# A minibinder for a helical patch on aspartate kinase

This site on bacterial aspartate kinase poses a problem of mixed chemistry. Its helices present mostly small, nonpolar residues, which offer little to grip, alongside aspartates and arginines, which are costly to bury without a partner. A binder has to cover the first set while accommodating the second.

The target sequence was: MAGATDLDTLLRDMEPVLRDGEYVFVVHLDPPASDGPDPAGPGGPGLPAEALVREDEGLTLVLRREVADARGLPYDFVAAWITLQVHSSLAAVGLTAAFAGALADAGISCNTVAGYHHDHLLVPVGDRDAALAVLRGLSRSGRVSASRDGGGTRTAARRSSSAGT

The starting minibinder was: GITLYELMDIAYEELKPYLPKEEDRERFKLLRDAVKASYRKEALKLEALKNVAQEAFRIVVEPINPEVARKYIERIERVAEEEARQ

Predicted structure:
Amino acid sequence: MAGATDLDTLLRDMEPVLRDGEYVFVVHLDPPASDGPDPAGPGGPGLPAEALVREDEGLTLVLRREVADARGLPYDFVAAWITLQVHSSLAAVGLTAAFAGALADAGISCNTVAGYHHDHLLVPVGDRDAALAVLRGLSRSGRVSASRDGGGTRTAARRSSSAGT
Amino acid sequence: GITLYELMDIAYEELKPYLPKEEDRERFKLLRDAVKASYRKEALKLEALKNVAQEAFRIVVEPINPEVARKYIERIERVAEEEARQ
């Protein structure tokens, strides 16, 4: 399925879904030189990562909280994971700005992860319900915009300031 | 007429008897504060703010008291419509 690029369609079909569990950000420092793949390494079966970003300081990993706890890995931020079910093009314009801006305006931190198929958000676990309300409310406004009900006479009422340019 | 911003504070005080657990009251308080913060920023259209406020009731109140949630969802609709006409 091709990703949608029209912002109103993207918002209407956004469909935020809460992924179970809690997630944390940890840093994995440079791995030692190795003779091959390390199953206990970042993203392997022994250290399954939900997301990974390589940075100059090391590897940033997003882990399920229980994975980090089992390995004694430190973290400062516990997140809920929300996936936007809409299939958005990586070239689409405006979707990230819309939902991140709405969350910021509500006072909610938003850490985004772009998947090939979906956008994902990590928000403070204490803000989980508020984040869902914001995202669902934003999505329902897109559905209202697609309705013909509100568009009739008001949008057709061009400003009588036909002072024309 | 009252604004959606004012309604969120009124609703919080009126809901307390219907949310006997302190944790549910705190959940709603956080949602109220998020709606009010978003309202003050004026970054969302009033229609979007109305929908966010209604979702707060669906998330916190509807599982506990569906009749009260429906009442406030309807009230939010009317208040937002009146506010939009000002």
């Amino acid at each position: 399925m091709a990703g949608a690029t029209d912002l109103d369609t993207l918002l209407r079909d956004m469909e935020p879904v809460l992924r179970d569990g809690e997630y944390v950000f940890v840093v994995h420092l440079d791995p030692p030189a190795s003779d091959g793949p390390d199953p206990a390494g970042p993203g392997g079966p022994g250290l399954p990562a939900e997301a990974l970003v390589r940075e100059d300081e090391g590897l940033t990993l997003v882990l399920r909280r229980e994975v980090a706890d089992a390995r004694g890995l430190p973290y400062d931020f516990v997140a809920a994971w929300i996936t936007l079910q809409v299939h958005s093009s990586l070239a689409a314009v405006g979707l990230t700005a819309a939902f991140a801006g709405a969350l910021a305006d509500a006072g909610i931190s938003c850490n985004t992860v772009a998947g090939y198929h979906h956008d994902h958000l990590l928000v403070p676990v204490g803000d989980r319900d508020a984040a869902l309300a914001v995202l669902r409310g934003l999505s329902r406004s897109g559905r209202v915009s697609a309705s013909r009900d509100g568009g009739g006479t008001r949008t057709a009422a061009r400003r009588s300031s036909s002072a024309g340019t | 007429g009252i604004t959606l911003y004012e309604l969120m504070d009124i609703a919080y005080e009126e809901l307390k008897p219907y949310l006997p657990k302190e944790e549910d009251r705190e959940r709603f308080k956080l949602l109220r504060d998020a709606v009010k913060a978003s309202y003050r920023k004026e970054a969302l259209k009033l229609e979007a703010l109305k929908n966010v406020a209604q979702e707060a009731f669906r998330i916190v109140v509807e599982p506990i008291n569906p009749e009260v949630a429906r009442k406030y969802i309807e009230r939010i609709e009317r208040v937002a419509e009146e506010e939009a006409r000002q």

Every structure and binding effect described here was computed, not measured.

In the starting model, binder helix 2 paired R27 with target D129, laid L31 against target D129 and A130, and brought A37, S38 and K41 to target D105 and A106. Binder helix 3 ran N51, V52, E55 and I59 along the target helix spanning D129 to S141. Each trial began from the best design so far, called the parent sequence.

## Trial 1: E to I at position 47 and V to T at position 52

The predicted outcome of E to I at position 47 with V to T at position 52 was a large loss of binding. Binder E47 had rested on target V144, and binder V52 on target A133, V134 and G137. The variant could not be placed reliably. A threonine hydroxyl may suit that nonpolar patch poorly, but either edit could have been responsible.

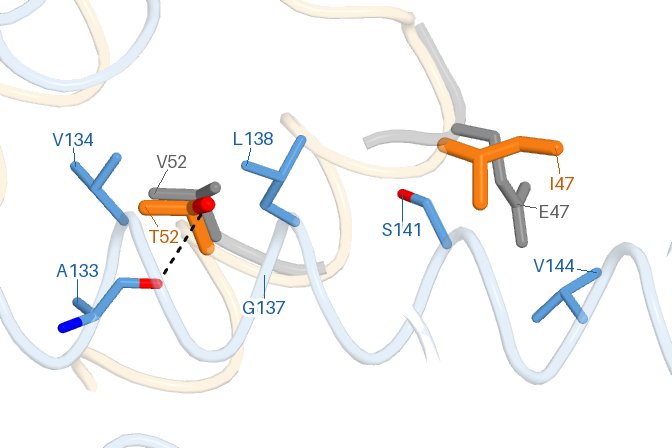
E to I at position 47 and V to T at position 52, with old side chains gray, new ones orange, and target residues including A133, V134 and V144 blue. Dashes in these pictures mark polar contacts in a single prediction; some don't hold up in repeat predictions, and the text doesn't count them.

## Trial 2: L to F at position 31 and R to Y at position 85

Applied together, L to F at position 31 and R to Y at position 85 were predicted to be strongly detrimental to binding. Binder L31 had lain against target D129 and A130, while R85, on binder helix 4, had no lasting contact. No dependable pose emerged, so crowding by the phenyl ring was only a guess.

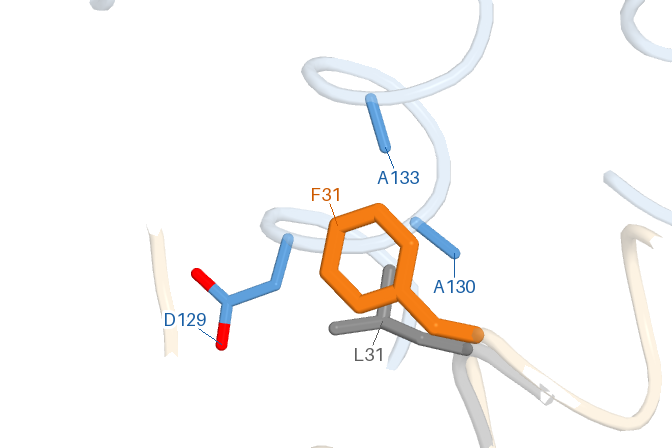
L to F at position 31, overlaid on the parent pose beside target D129, A130 and A133.

## Trial 3: S to D at position 38

The variant with S to D at position 38 looked, in the prediction, like a far worse binder than the parent sequence. Binder S38 had touched target A106 and shared a backbone-to-backbone hydrogen bond with target D105. With aspartate there was no convincing bound arrangement, plausibly because its carboxylate would be repelled by that of target D105.

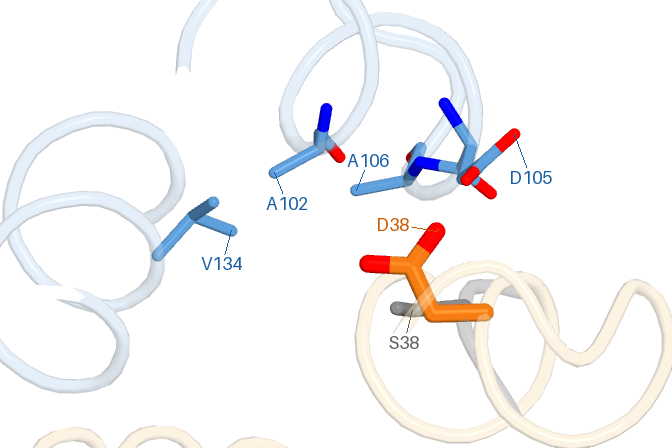
S to D at position 38, overlaid on the parent pose beside target A102, D105 and A106.

## Trial 4: R to V at position 85

Modeling suggested that, with R to V at position 85, the binder retained its affinity. Neither side chain engaged the target steadily, which probably explains why the lost charge mattered so little. The edit was not kept.

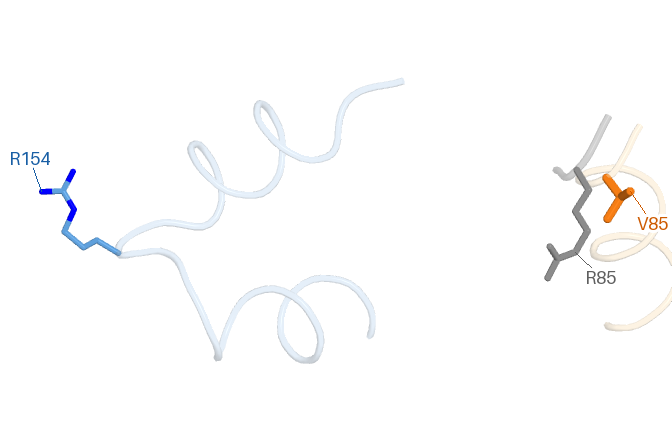
R to V at position 85, shown with target R154.

## Trial 5: E to L at position 47

The calculation placed E to L at position 47 far below the parent sequence. Binder E47 had leaned on target V144, and the leucine variant found no reliable pose. That contact does not explain the result, since leucine should be comfortable beside valine. Removing this glutamate may also have contributed to the loss in trial 1.

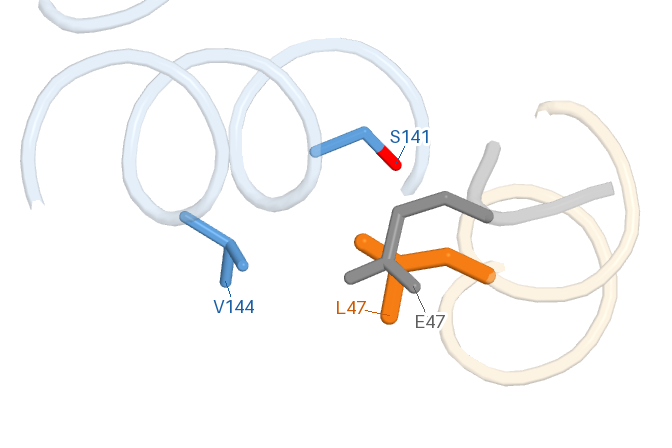
E to L at position 47, shown with target S141 and V144.

## Trial 6: A to V at position 34 and N to Y at position 51

The computed outcome of A to V at position 34 with N to Y at position 51 was a loss of binding. Binder A34 had grazed target A106 and A130, while binder N51 had covered target G137 and R140 and hydrogen-bonded to target S141. Both replacements added bulk where room may be limited, but the variant's pose was uncertain and neither edit could be singled out.

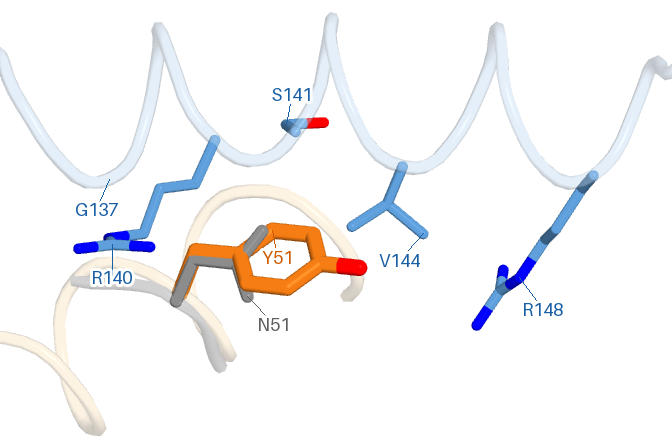
N to Y at position 51, shown with target residues including G137, R140 and S141.

## Trial 7: L to K at position 30

In this binder, L to K at position 30 was predicted to benefit binding. The leucine, on binder helix 2, had only brushed G126 in a target loop, whereas lysine hydrogen-bonded to that residue's backbone. A long side chain ending in an amine can reach an exposed carbonyl, which likely accounts for the gain. K30 became part of the parent sequence.

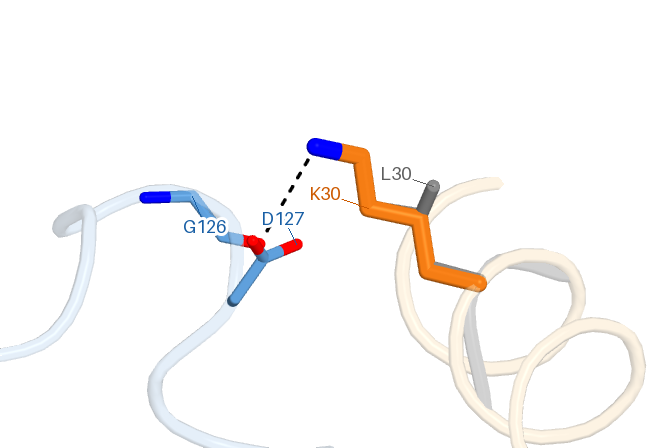
L to K at position 30, with the old binder overlaid on the new pose beside target G126 and D127.

## Trial 8: T to S at position 3

The modeled variant with T to S at position 3 looked neither better nor worse than the parent sequence. This binder loop position made no sustained contact with either small hydroxyl side chain, although the pose moved. The edit was dropped.

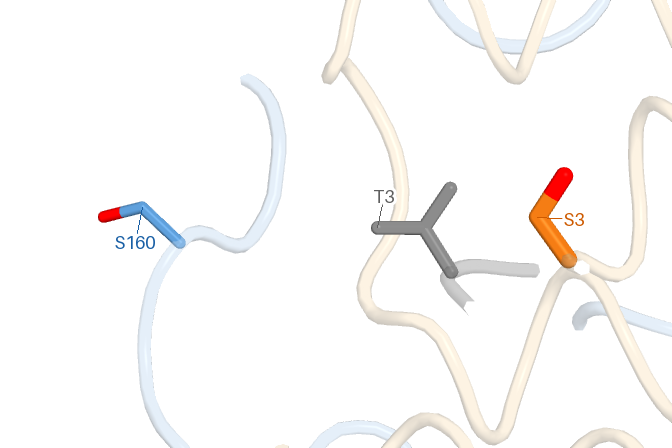
T to S at position 3, shown with target S160.

## Trial 9: L to K at position 44 and E to S at position 83

Modeling suggested that, with L to K at position 44 and E to S at position 83, the binder lost much of its affinity. Binder loop residue L44 had lightly touched target A102 and L138, and binder E83 had no regular partner on the target. The variant had no trustworthy pose. A charge near those nonpolar residues seemed the likelier cause, though it was not tested alone.

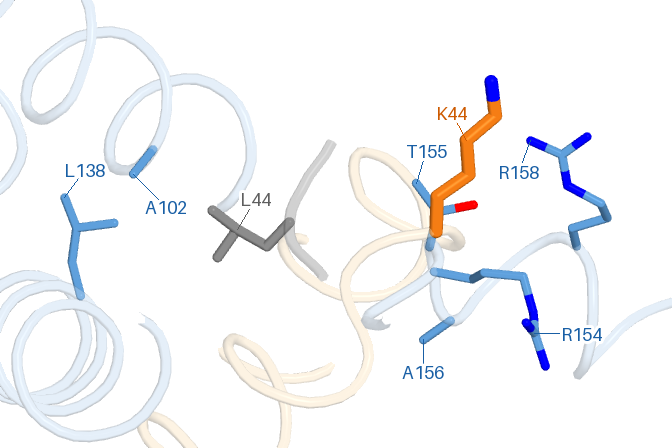
L to K at position 44, overlaid on the parent pose with target residues including A102, L138 and R154.

## Trial 10: A to M at position 56 and A to Q at position 84

The prediction put A to M at position 56 with A to Q at position 84 below the parent sequence. On binder helix 3, methionine only skimmed target A133, as alanine had. On helix 4, glutamine lost alanine's faint contact with target R154. The binder shifted, perhaps to accommodate the extra bulk, but these slight contacts gave no clear explanation.

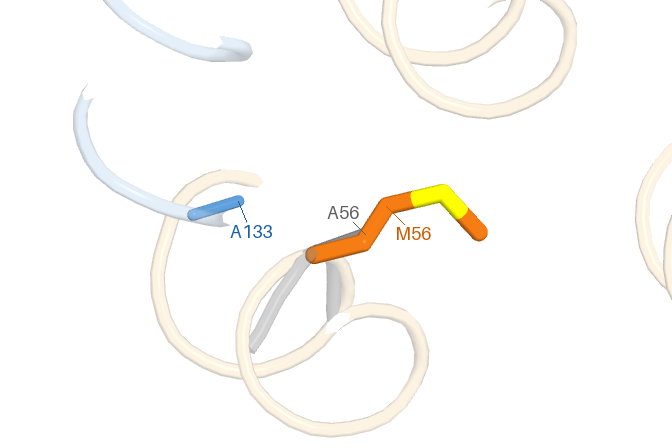
A to M at position 56, with the old binder overlaid on the new pose beside target A133.

## Trial 11: A to Q at position 48

The expected outcome of A to Q at position 48 was no real change in binding. A backbone hydrogen bond from binder A48 to target S141 gave way to glancing contacts with target G137 and L138, while binder E55 gained a salt bridge to target R136. These changes may have canceled out, and alanine stayed.

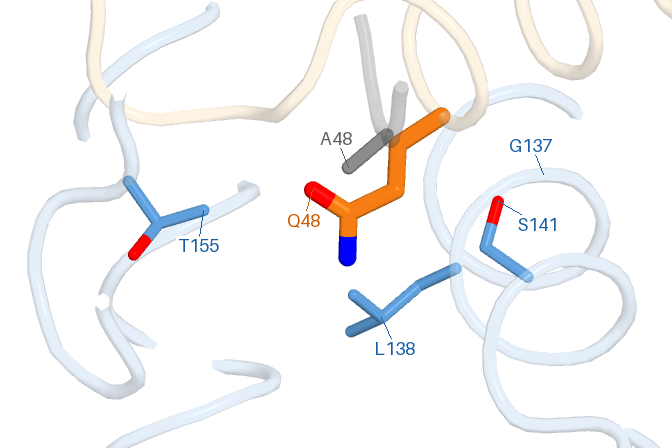
A to Q at position 48, shown with target G137, L138 and S141.

## Trial 12: L to I at position 49 and N to I at position 51

Together, L to I at position 49 and N to I at position 51 were predicted to be neutral for binding. Binder position 49 stayed out of steady contact, while I51 lay against target G137, R140 and S141 without asparagine's hydrogen bond. As the pose adjusted, binder E47 reached target S141 and binder E55 paired with target R136, but binder V52 and I59 left target G137 and L132, respectively. The hydrogen bond thus appeared replaceable. Neither edit was carried forward.

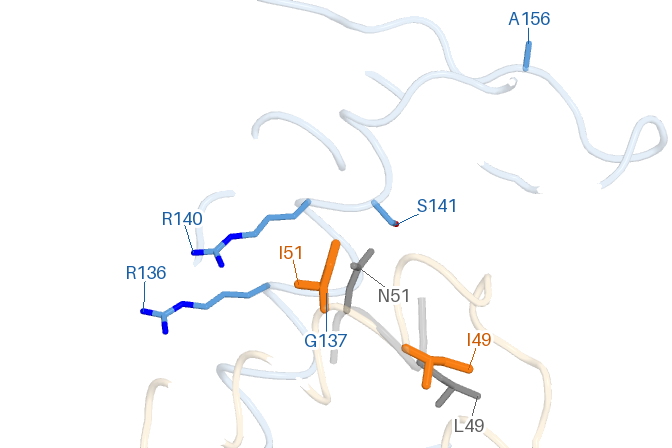
L to I at position 49 and N to I at position 51, shown with target R136, G137, R140 and S141.

## Trial 13: L to F at position 31

The variant with only L to F at position 31 was modeled as a worse binder than the parent sequence. Phenylalanine kept leucine's contacts with target D129 and A130 and added target A133, but the binder moved. Binder A48 met target G137, binder N51 and V52 came off it, and the hydrogen bond to target S141 disappeared. The ring seemed to gain local contact at the expense of helix 3, which would also fit the loss in trial 2.

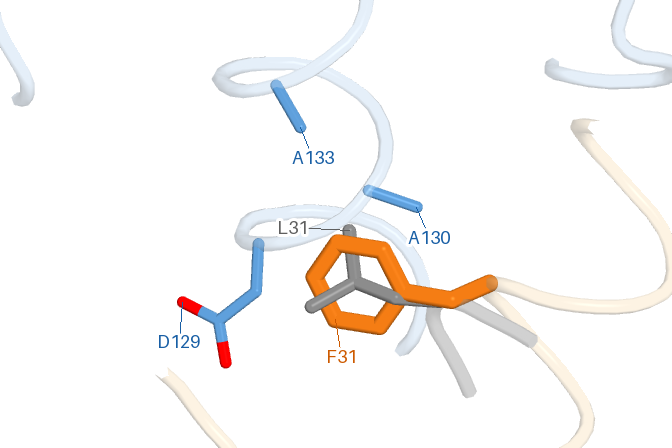
L to F at position 31, shown with target D129, A130 and A133.

## Trial 14: E to L at position 42

Modeling suggested that, with E to L at position 42, the binder's affinity fell sharply. This glutamate in the binder loop had made only marginal contact with target T155, yet the leucine variant had no well-defined pose. So slight a contact cannot explain the drop. The loop may tolerate a hydrophobic side chain here, or the loss of a negative charge, poorly.

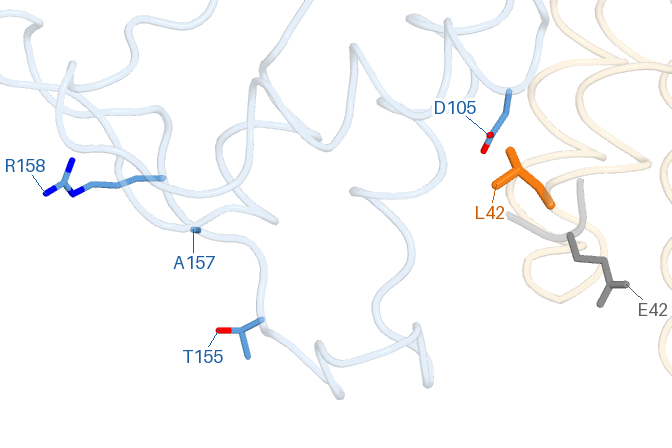
E to L at position 42, shown with target D105, T155 and R158.

## Trial 15: L to N at position 46

The calculation placed L to N at position 46 level with the parent sequence. The leucine, on binder helix 3, had just grazed target R154, and asparagine made no persistent contact in the shifted pose. Apparently little depended on that touch. The edit was not kept.

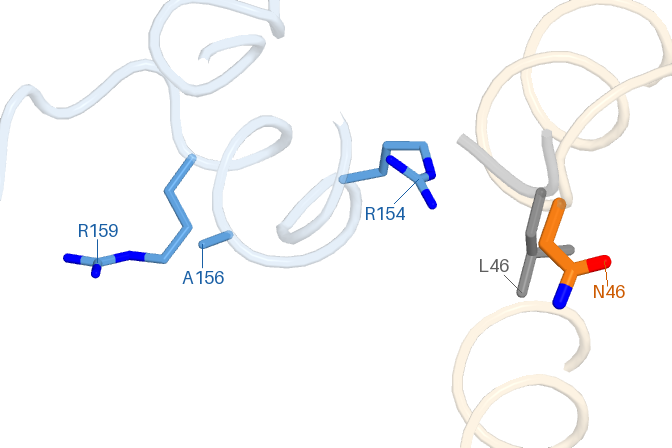
L to N at position 46, shown with target R154, A156 and R159.

## Trial 16: E to G at position 42 and A to E at position 43

The predicted outcome of E to G at position 42 with A to E at position 43 was a gain in binding. Glycine gave up the light touch on target T155, binder E43 lay against target D105 as alanine had, and the pose shifted. These contacts do not account for the gain. Glycine may have freed the loop's backbone while E43 preserved the charge lost in trial 14, but neither edit was isolated. Both entered the parent sequence.

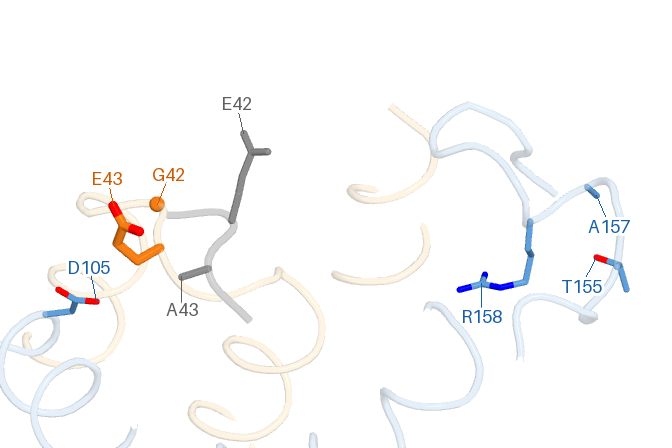
E to G at position 42 and A to E at position 43, shown with target D105, T155 and R158.

## Trial 17: S to L at position 38 and K to P at position 45

Applied to this binder, S to L at position 38 and K to P at position 45 were predicted to be beneficial for binding. Serine's backbone hydrogen bond to target D105 was no longer seen, but leucine extended the packing from target A106 to A102 and D105. In the altered pose, binder K41 formed a salt bridge with target D105, and binder E43 withdrew from that like charge. Binder loop position 45 had no stable contact before or after. Leucine plausibly suited the alanine-rich patch and proline may have stiffened the loop, though their contributions could not be separated. Both were kept.

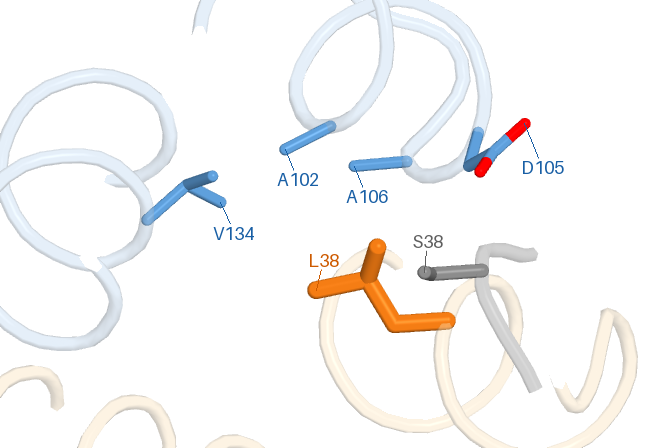
S to L at position 38, shown with target A102, D105 and A106.

## What this target wants from a binder

The best design combined K30, L38, G42, E43 and P45, and was predicted to bind far better than the start, with a confidently modeled interface.

Its sequence was: GITLYELMDIAYEELKPYLPKEEDRERFKKLRDAVKALYRKGELPLEALKNVAQEAFRIVVEPINPEVARKYIERIERVAEEEARQ

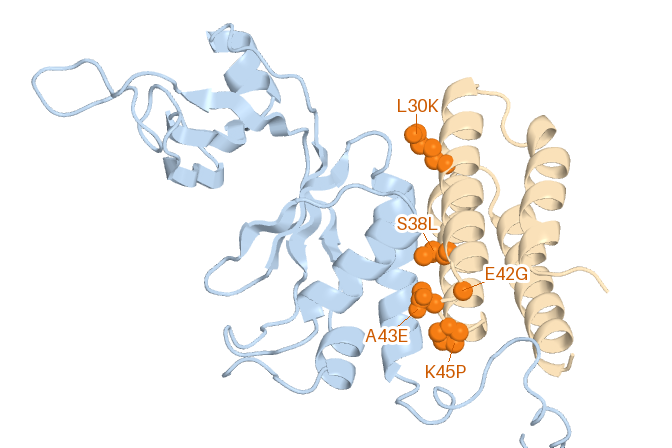
The whole final complex, with the target pale blue, the binder pale orange, and side chains that differ from the start as orange spheres.

The predictions favored an aliphatic center: binder L31, V52 and I59 along the target helix from D129 to G137, and binder A37 and L38 around target A106. Polar partners surrounded it, with binder R27, K41 and E55 forming salt bridges to target D129, D105 and R140, respectively, although those positions were never varied. Lysine was preferred to leucine at binder position 30, near the target G126 backbone. Position 51 accepted asparagine or, in a paired edit, isoleucine.

The models disfavored phenylalanine at binder position 31, aspartate at 38, and leucine in place of glutamate at 42 or 47. Paired edits cast less certain doubt on a charge at 44, a hydroxyl at 52 and larger side chains at 34 and 56, as well as tyrosine at 51. Overall, the predictions favored moderately sized nonpolar side chains over the target's small residues, with complementary charges and hydrogen-bond donors at the rim.